# Shaping a minibinder against a pseudouridylate synthase

An aspartate sits on a loop of our target, right beside an arginine, so that opposite charges meet an approaching binder almost side by side. The target is 23S rRNA pseudouridylate synthase B from Enterobacterales, possibly just one domain of it. Every structure and binding effect we will discuss was computed, and none was measured.

Here is the target: MSDKSQRTEKLQKILARSGHGSRREIEGYLQEGRISIDGVKAKLGDRIDANSTAKIRLDGRILSIREAQKRCLSSVSLLQARR

And here is the starting design, a 92-residue minibinder: GPMSEEEELAELERDMDNAENNAEDIAKTLMLRQVERQMRNVRIDRNERADLRRRATSPEVIRRLDRLGRRIEAQLRRLERLRVLARAKEAQ

Predicted starting complex, target first:
Amino acid sequence: MSDKSQRTEKLQKILARSGHGSRREIEGYLQEGRISIDGVKAKLGDRIDANSTAKIRLDGRILSIREAQKRCLSSVSLLQARR
Amino acid sequence: GPMSEEEELAELERDMDNAENNAEDIAKTLMLRQVERQMRNVRIDRNERADLRRRATSPEVIRRLDRLGRRIEAQLRRLERLRVLARAKEAQ
Repeated sequence: MSDKSQRTEKLQKILARSGHGSRREIEGYLQEGRISIDGVKAKLGDRIDANSTAKIRLDGRILSIREAQKRCLSSVSLLQARR
Repeated sequence: GPMSEEEELAELERDMDNAENNAEDIAKTLMLRQVERQMRNVRIDRNERADLRRRATSPEVIRRLDRLGRRIEAQLRRLERLRVLARAKEAQ
């Protein structure tokens, strides 16, 4: 019985949204074997859950994927101020 | 905007192209965690294919989805064989 999430996304999409390069650049890193998920080399087409706590590395350096998930707390404040 | 069913299908077909290529590399290393990750990825594609199959209206898209379903099943059988080999390698 496998559990499926509609929020699983391609790794290159998540990394690009998190500011680690263009999708093309990130696909290149994947093809070169430079990206790992929890110590296991990632492949082109790999997916992760959007809520994943997996450790993603590029050349051994941890890449944060949580930047794209930050709440819009500043936007709420700006909307109130603009009234 | 919303993707057309042809665009969704093309993306799934590309995913399977990648999965088939990845299995070639995995057969060389036989790393259990890589096999298991690929199995999870292909199962997700299976579910997405099934969802699109329920919604599809174009006869051409439907035929391609049926063919894709057979590709997915074949790939899962291949990955299961690699999983057996990878487990044996880890157990030594």

That pair is the target's Asp46 and Arg47. The binder's second helix lay along them and the loop running back to Val40, while its first helix met the target's Lys10, Lys43, Leu44 and Arg47. Mutations always refer to the binder.

## E20H and I44T

In the first trial, the binder's Glu20 had no lasting contact, while Ile44 rested against the target's Thr8 and Arg47. Applied to the starting design, E20H and I44T were predicted to favor binding, and this became the current lead. His20 stayed clear, and Thr44 kept only Arg47. A smaller, polar side chain may suit that charged neighbor, though we cannot separate the two mutations.

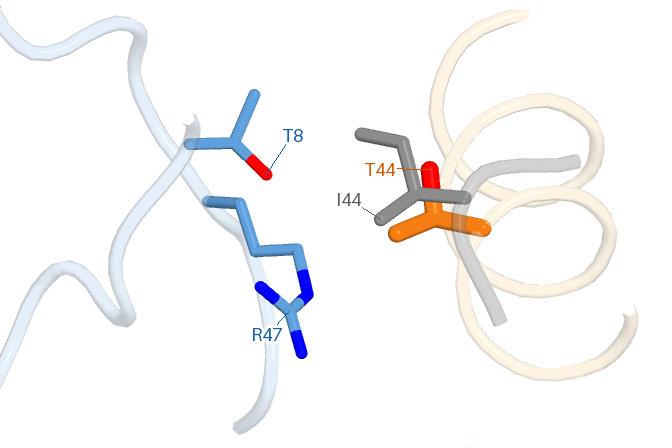
I44T near the target's Thr8 and Arg47, with the old side chain gray, the new one orange and target residues blue. In every panel, a dashed line is a polar contact in that particular model; some don't hold up in repeat predictions, and the text doesn't count them.

## R33E and R40L

The binder's Arg33 hydrogen-bonded to the backbone of the target's Asp38 and leaned on Val40; its Arg40 made no regular contact. Swapped into the current lead, R33E and R40L impaired predicted binding and were dropped. Glu33 lost the hydrogen bond and only grazed Val40, while Leu40 made no contact. The lost bond may have mattered, but either mutation could be responsible.

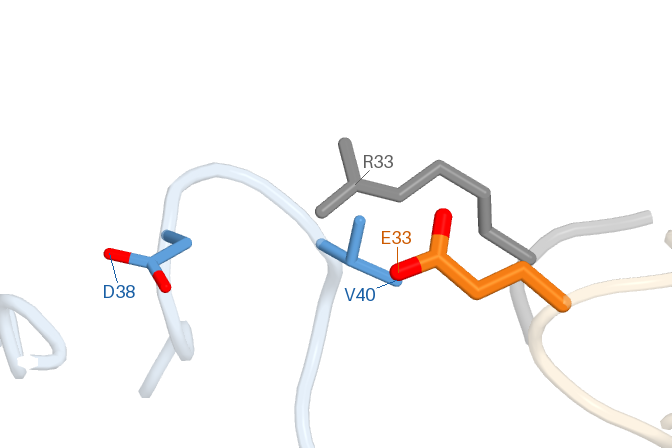
R33E beside the target's Asp38 and Val40.

## N21R, R40L and N41S

Of these binder residues, only Asn41 engaged the target, hydrogen-bonding to Asp46. Together, the mutations greatly stabilized the modelled complex, and all were carried forward. Ser41 now bonded to the backbone of the target's Gly45, Leu40 brushed Thr8 and Arg47, and Arg21 stayed clear. Elsewhere, the binder's Met31 settled against the target's Val40. Perhaps the short serine let the helix sit closer, but no mutation can claim the credit alone.

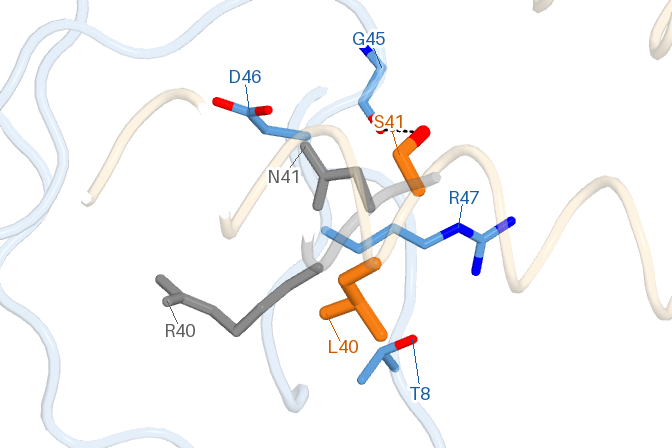
N41S and R40L with the target's Thr8, Gly45, Asp46 and Arg47.

## Q34Y

The binder's Gln34 lay against the target's Val40 and hydrogen-bonded to the backbone of Lys41. After Q34Y, predicted binding fell sharply, so glutamine stayed. The variant had no reliable placement on the target, leaving no new contacts to read. Tyrosine probably could not reproduce the amide's bond in the same space.

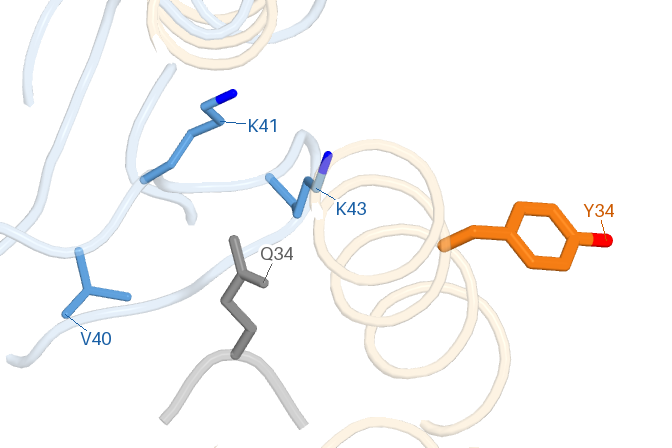
Q34Y overlaid on the earlier pose, near the target's Val40, Lys41 and Lys43.

## Q38E and L40I

The binder's Gln38 hydrogen-bonded to the target's Asp46, and Leu40 just reached Thr8 and Arg47. According to the prediction, this variant bound far worse than the current lead, and we leave it behind. Its position was uncertain. Glutamate would replace a hydrogen-bond donor with a negative charge facing aspartate, a plausible cause, although isoleucine may have contributed.

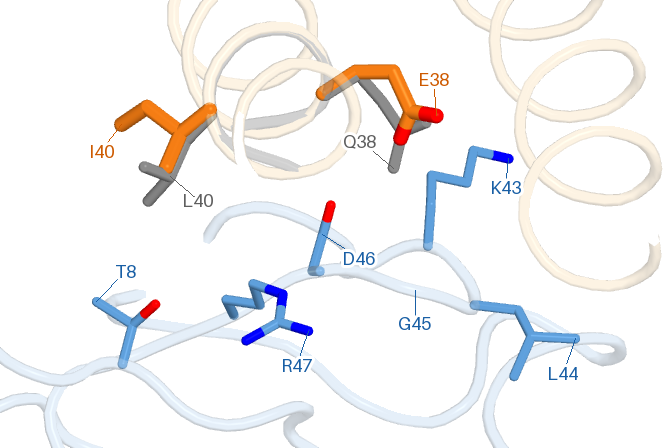
L40I and Q38E overlaid on the earlier pose, near the target's Thr8 and Lys43 through Arg47.

## D15H and R37I

The binder's Asp15 formed a salt bridge with the target's Lys10. Its Arg37 lay against the target's Ile37, Val40 and Asp46, hydrogen-bonding to the backbone at Ile37, Val40 and Lys41. Applied to the current lead, the pair strongly disfavored binding in the prediction and was discarded. No dependable pose emerged. Histidine lacks the negative charge and isoleucine's side chain cannot donate hydrogen bonds, so either loss could explain it.

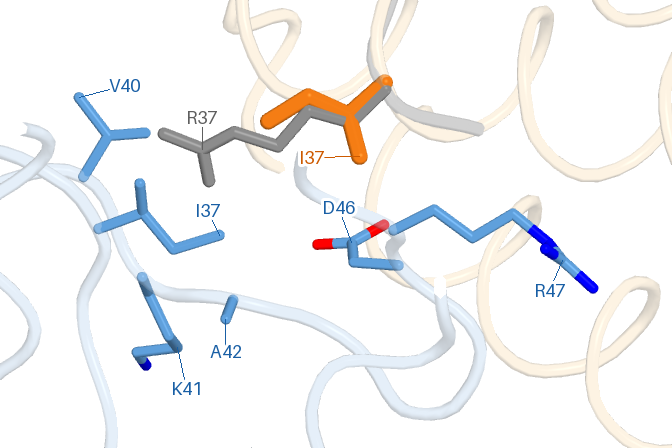
R37I overlaid on the earlier pose, among the target's Ile37, Val40, Lys41, Ala42, Asp46 and Arg47.

## Q34E

Back to the binder's Gln34, with its hold on the target's Val40 and Lys41. Swapping in glutamate severely impaired computed binding, and the current lead stood. The pose was unresolved. Notice that glutamate has nearly glutamine's shape but cannot donate a hydrogen bond, which suggests that fitting the space is not enough.

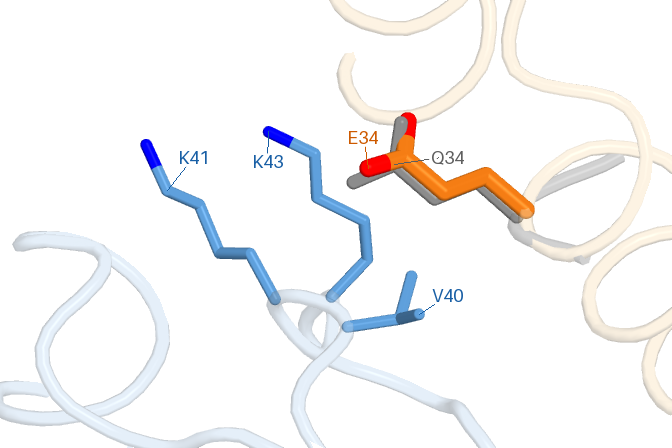
Q34E overlaid on the earlier pose, near the target's Val40, Lys41 and Lys43.

## R33Q and T44D

In the current lead, Arg33 made a salt bridge with the target's Asp38 and touched Val40, while Thr44 rested on Arg47. The mutations greatly destabilized the predicted complex and were not kept. No convincing arrangement appeared. Glutamine gives up the charge pairing, and aspartate gives up threonine's methyl group; this trial cannot tell us which mattered.

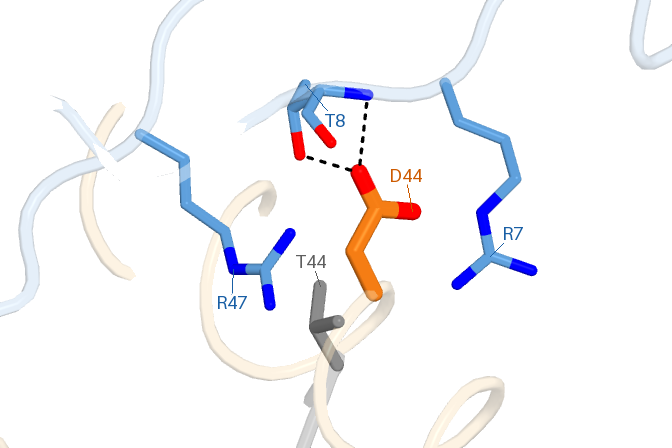
T44D with the target's Arg7, Thr8 and Arg47.

## N18R, N22D and R37S

The binder's Asn18 touched the target's Leu44, Asn22 met Lys43 and bonded to the Leu44 backbone, and Arg37 gripped the loop around the target's Val40. Predicted binding after these mutations was much reduced, and none survived. The variant could not be placed with confidence. Serine is probably too short to replace arginine, but the first helix's contacts were at stake too.

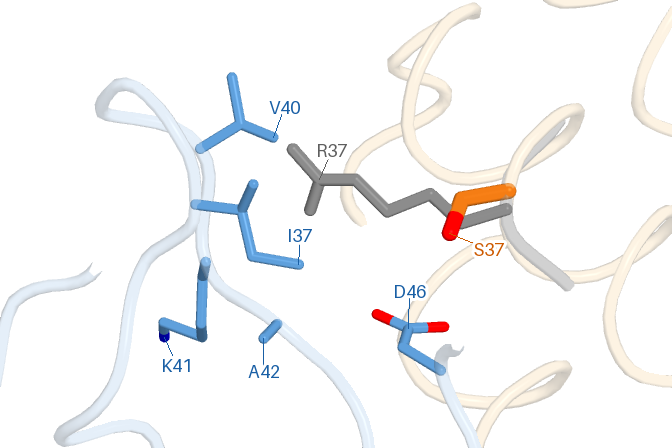
R37S overlaid on the earlier pose, among the target's Ile37, Val40, Lys41, Ala42 and Asp46.

## Q34F

This trial put phenylalanine at the binder's Gln34, partner of the target's Val40 and Lys41. The variant was predicted to bind far worse than the current lead and was set aside. It found no trustworthy pose. A ring might seem good company for valine, but it apparently could not make up for the backbone hydrogen bond.

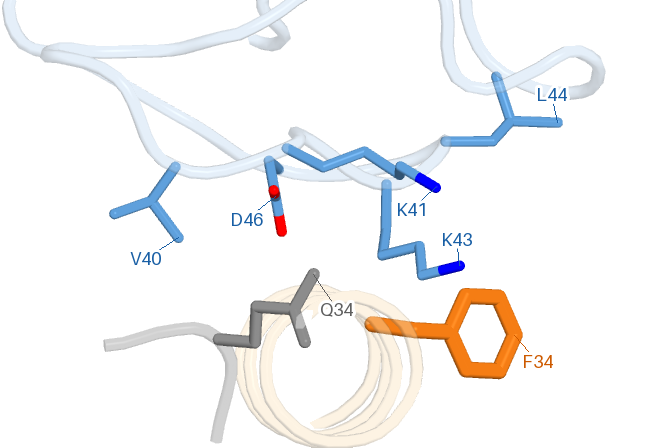
Q34F overlaid on the earlier pose, near the target's Val40, Lys41, Lys43, Leu44 and Asp46.

## R33L and Q34N

These binder neighbors both touched the target's Val40, with Arg33 also pairing with Asp38 and Gln34 bonding to Lys41. Applied together, the mutations heavily disfavored modelled binding and were rejected. The placement was again unreliable. Asparagine keeps the amide but may fall short of the backbone, while leucine forfeits the salt bridge.

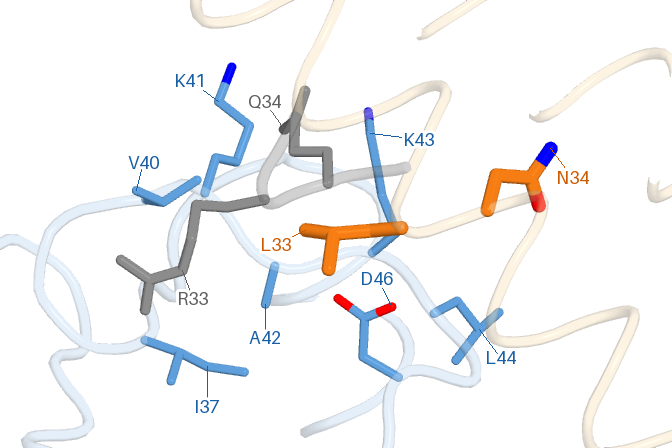
R33L and Q34N overlaid on the earlier pose, near the target's Ile37, Val40 through Leu44, and Asp46.

## R33L and Q38F

Here the binder's Arg33, against the target's Asp38 and Val40, changed along with Gln38, which bonded to Asp46. Swapped in, the pair badly impaired predicted binding, so the current lead remained. No clear pose resulted. Neither replacement offers an aspartate a polar partner, which may be the reason.

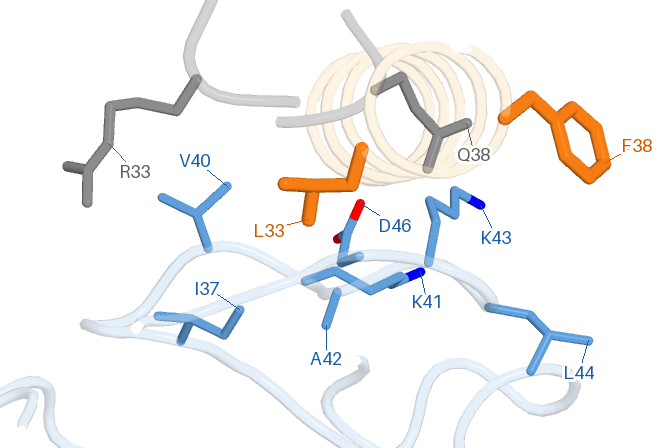
R33L and Q38F overlaid on the earlier pose, near the target's Ile37, Val40 through Leu44, and Asp46.

## M31S

Met31, in the loop between the binder's first two helices, rested on the target's Val40. M31S stabilized the computed complex and gave us a new current lead. Yet serine scarcely reached Val40, so the contacts do not explain the gain. A small polar residue may simply suit the binder's loop.

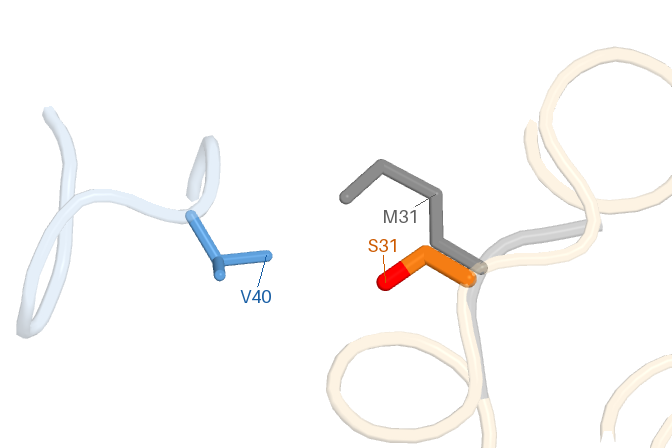
M31S beside the target's Val40.

## L12M and R33E

The binder's Leu12 had no persistent target contact, while Arg33 now bonded to the target's Asp38 backbone and touched Val40. After L12M and R33E, predicted binding dropped steeply, and both were abandoned. Met12 stayed off the target; Glu33 kept Val40 but lost the bond. That loss or altered packing within the binder could be involved.

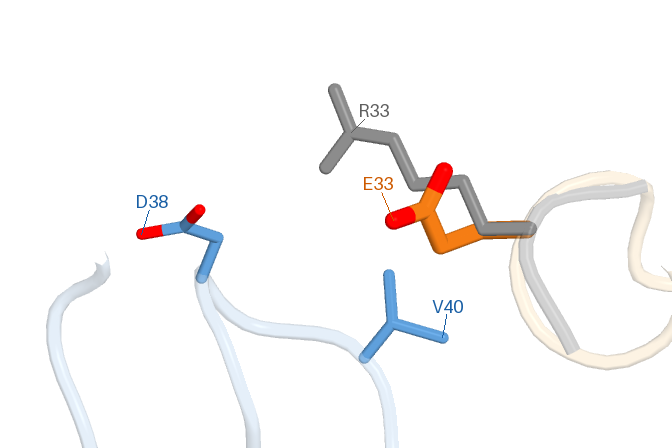
R33E with the target's Asp38 and Val40.

## D45N and E90A

The binder's Asp45 had originally paired with the target's Arg47, but by now neither it nor Glu90, on the third helix, held a contact. The variant was predicted to bind about as well as the current lead and was not adopted. Both replacements also stayed clear, which probably explains the indifference.

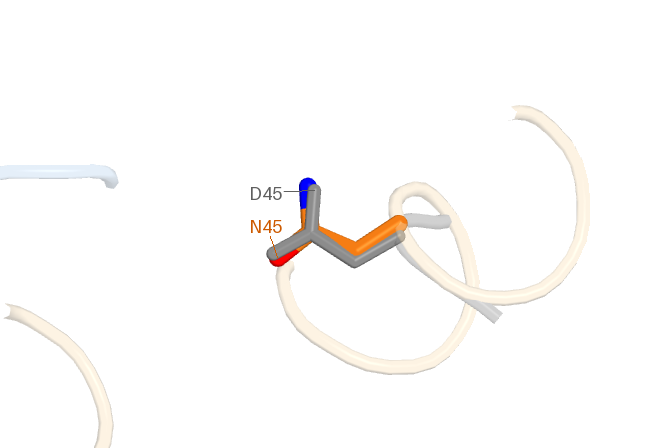
D45N, with no target residue close enough to draw.

## T44D

This trial changed only the binder's Thr44, which lay against the target's Arg47. Applied to the current lead, T44D strongly disfavored predicted binding, so threonine stayed. No credible pose formed. You might have expected a salt bridge, but isoleucine and threonine both packed here, suggesting that the position needs some nonpolar surface.

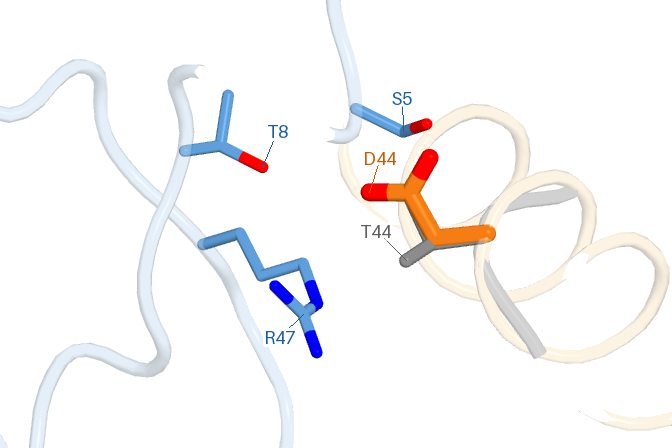
T44D overlaid on the earlier pose, near the target's Ser5, Thr8 and Arg47.

## D51E

Asp51, farther along the binder's second helix, had no stable target contact. Swapping in glutamate left computed binding essentially unaltered, and it was not retained. Glu51 made no contact either, as seems reasonable for the same charge away from the interface.

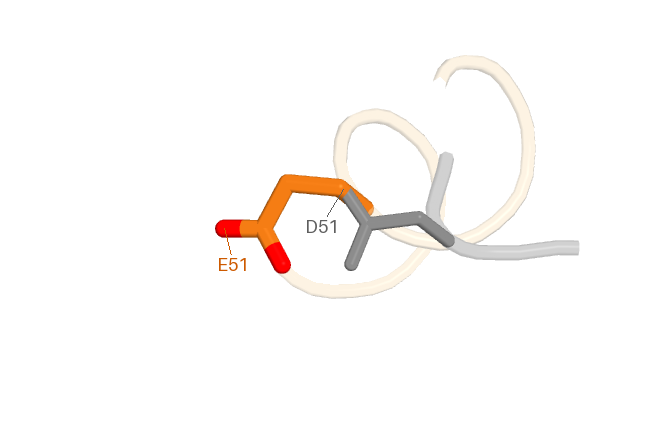
D51E, with no target residue near enough to show.

## R33E and D45N

The binder's Arg33 still held the target's Asp38 backbone and Val40, and Asp45 remained free. This pair left the predicted complex about as stable, and the current lead stayed. Glu33 touched Val40 without the hydrogen bond, while Asn45 made no contact. So that bond looks dispensable here, and the earlier losses with R33E may have depended on the accompanying mutations.

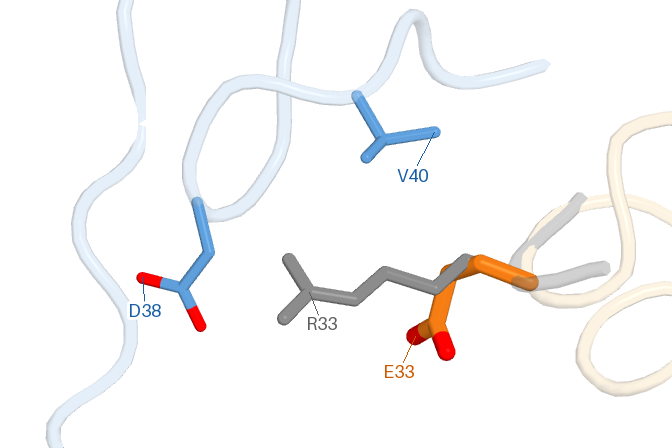
R33E next to the target's Asp38 and Val40.

## What this target wants

The best design carried E20H, N21R, M31S, R40L, N41S and I44T. Its modelled interface was confident, and its predicted binding was far better than at the start.

Here is its sequence: GPMSEEEELAELERDMDNAHRNAEDIAKTLSLRQVERQMLSVRTDRNERADLRRRATSPEVIRRLDRLGRRIEAQLRRLERLRVLARAKEAQ

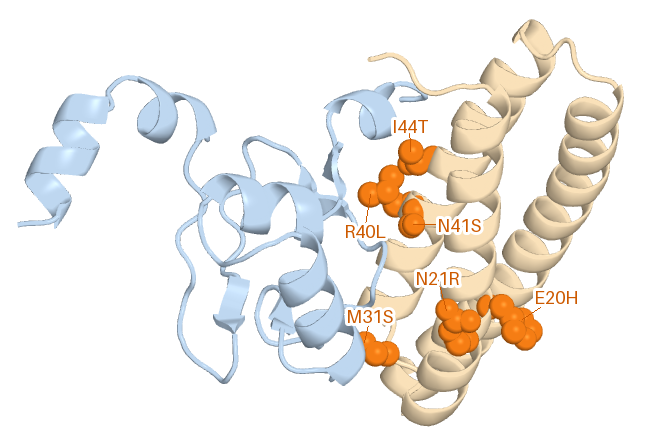
The final complex, with the target pale blue, the binder pale orange and side chains that differ from the start as orange spheres.

The predictions favor a second helix that offers hydrogen bonds to the target's loop. Gln34 has the clearest support, since aromatic and acidic replacements each failed alone. The binder's long Arg37 reaching the loop backbone, Gln38 meeting the target's Asp46 and small Ser41 meeting Gly45 also look favorable, though they were changed only in combination. The evidence for Arg33 is mixed.

Around that core, the modelled binder set acids against the target's basic residues: Glu11 and Asp15 at Lys10, Asp25 at Lys43, and Glu48 at Arg47. Its Asn18 and Asn22 met the target's Leu44. The predictions prefer serine to methionine at binder position 31, and an uncharged threonine at 44. They argue against aspartate at 44, even with arginine nearby, and against trading away the hydrogen-bond donors at 34, 37 and 38.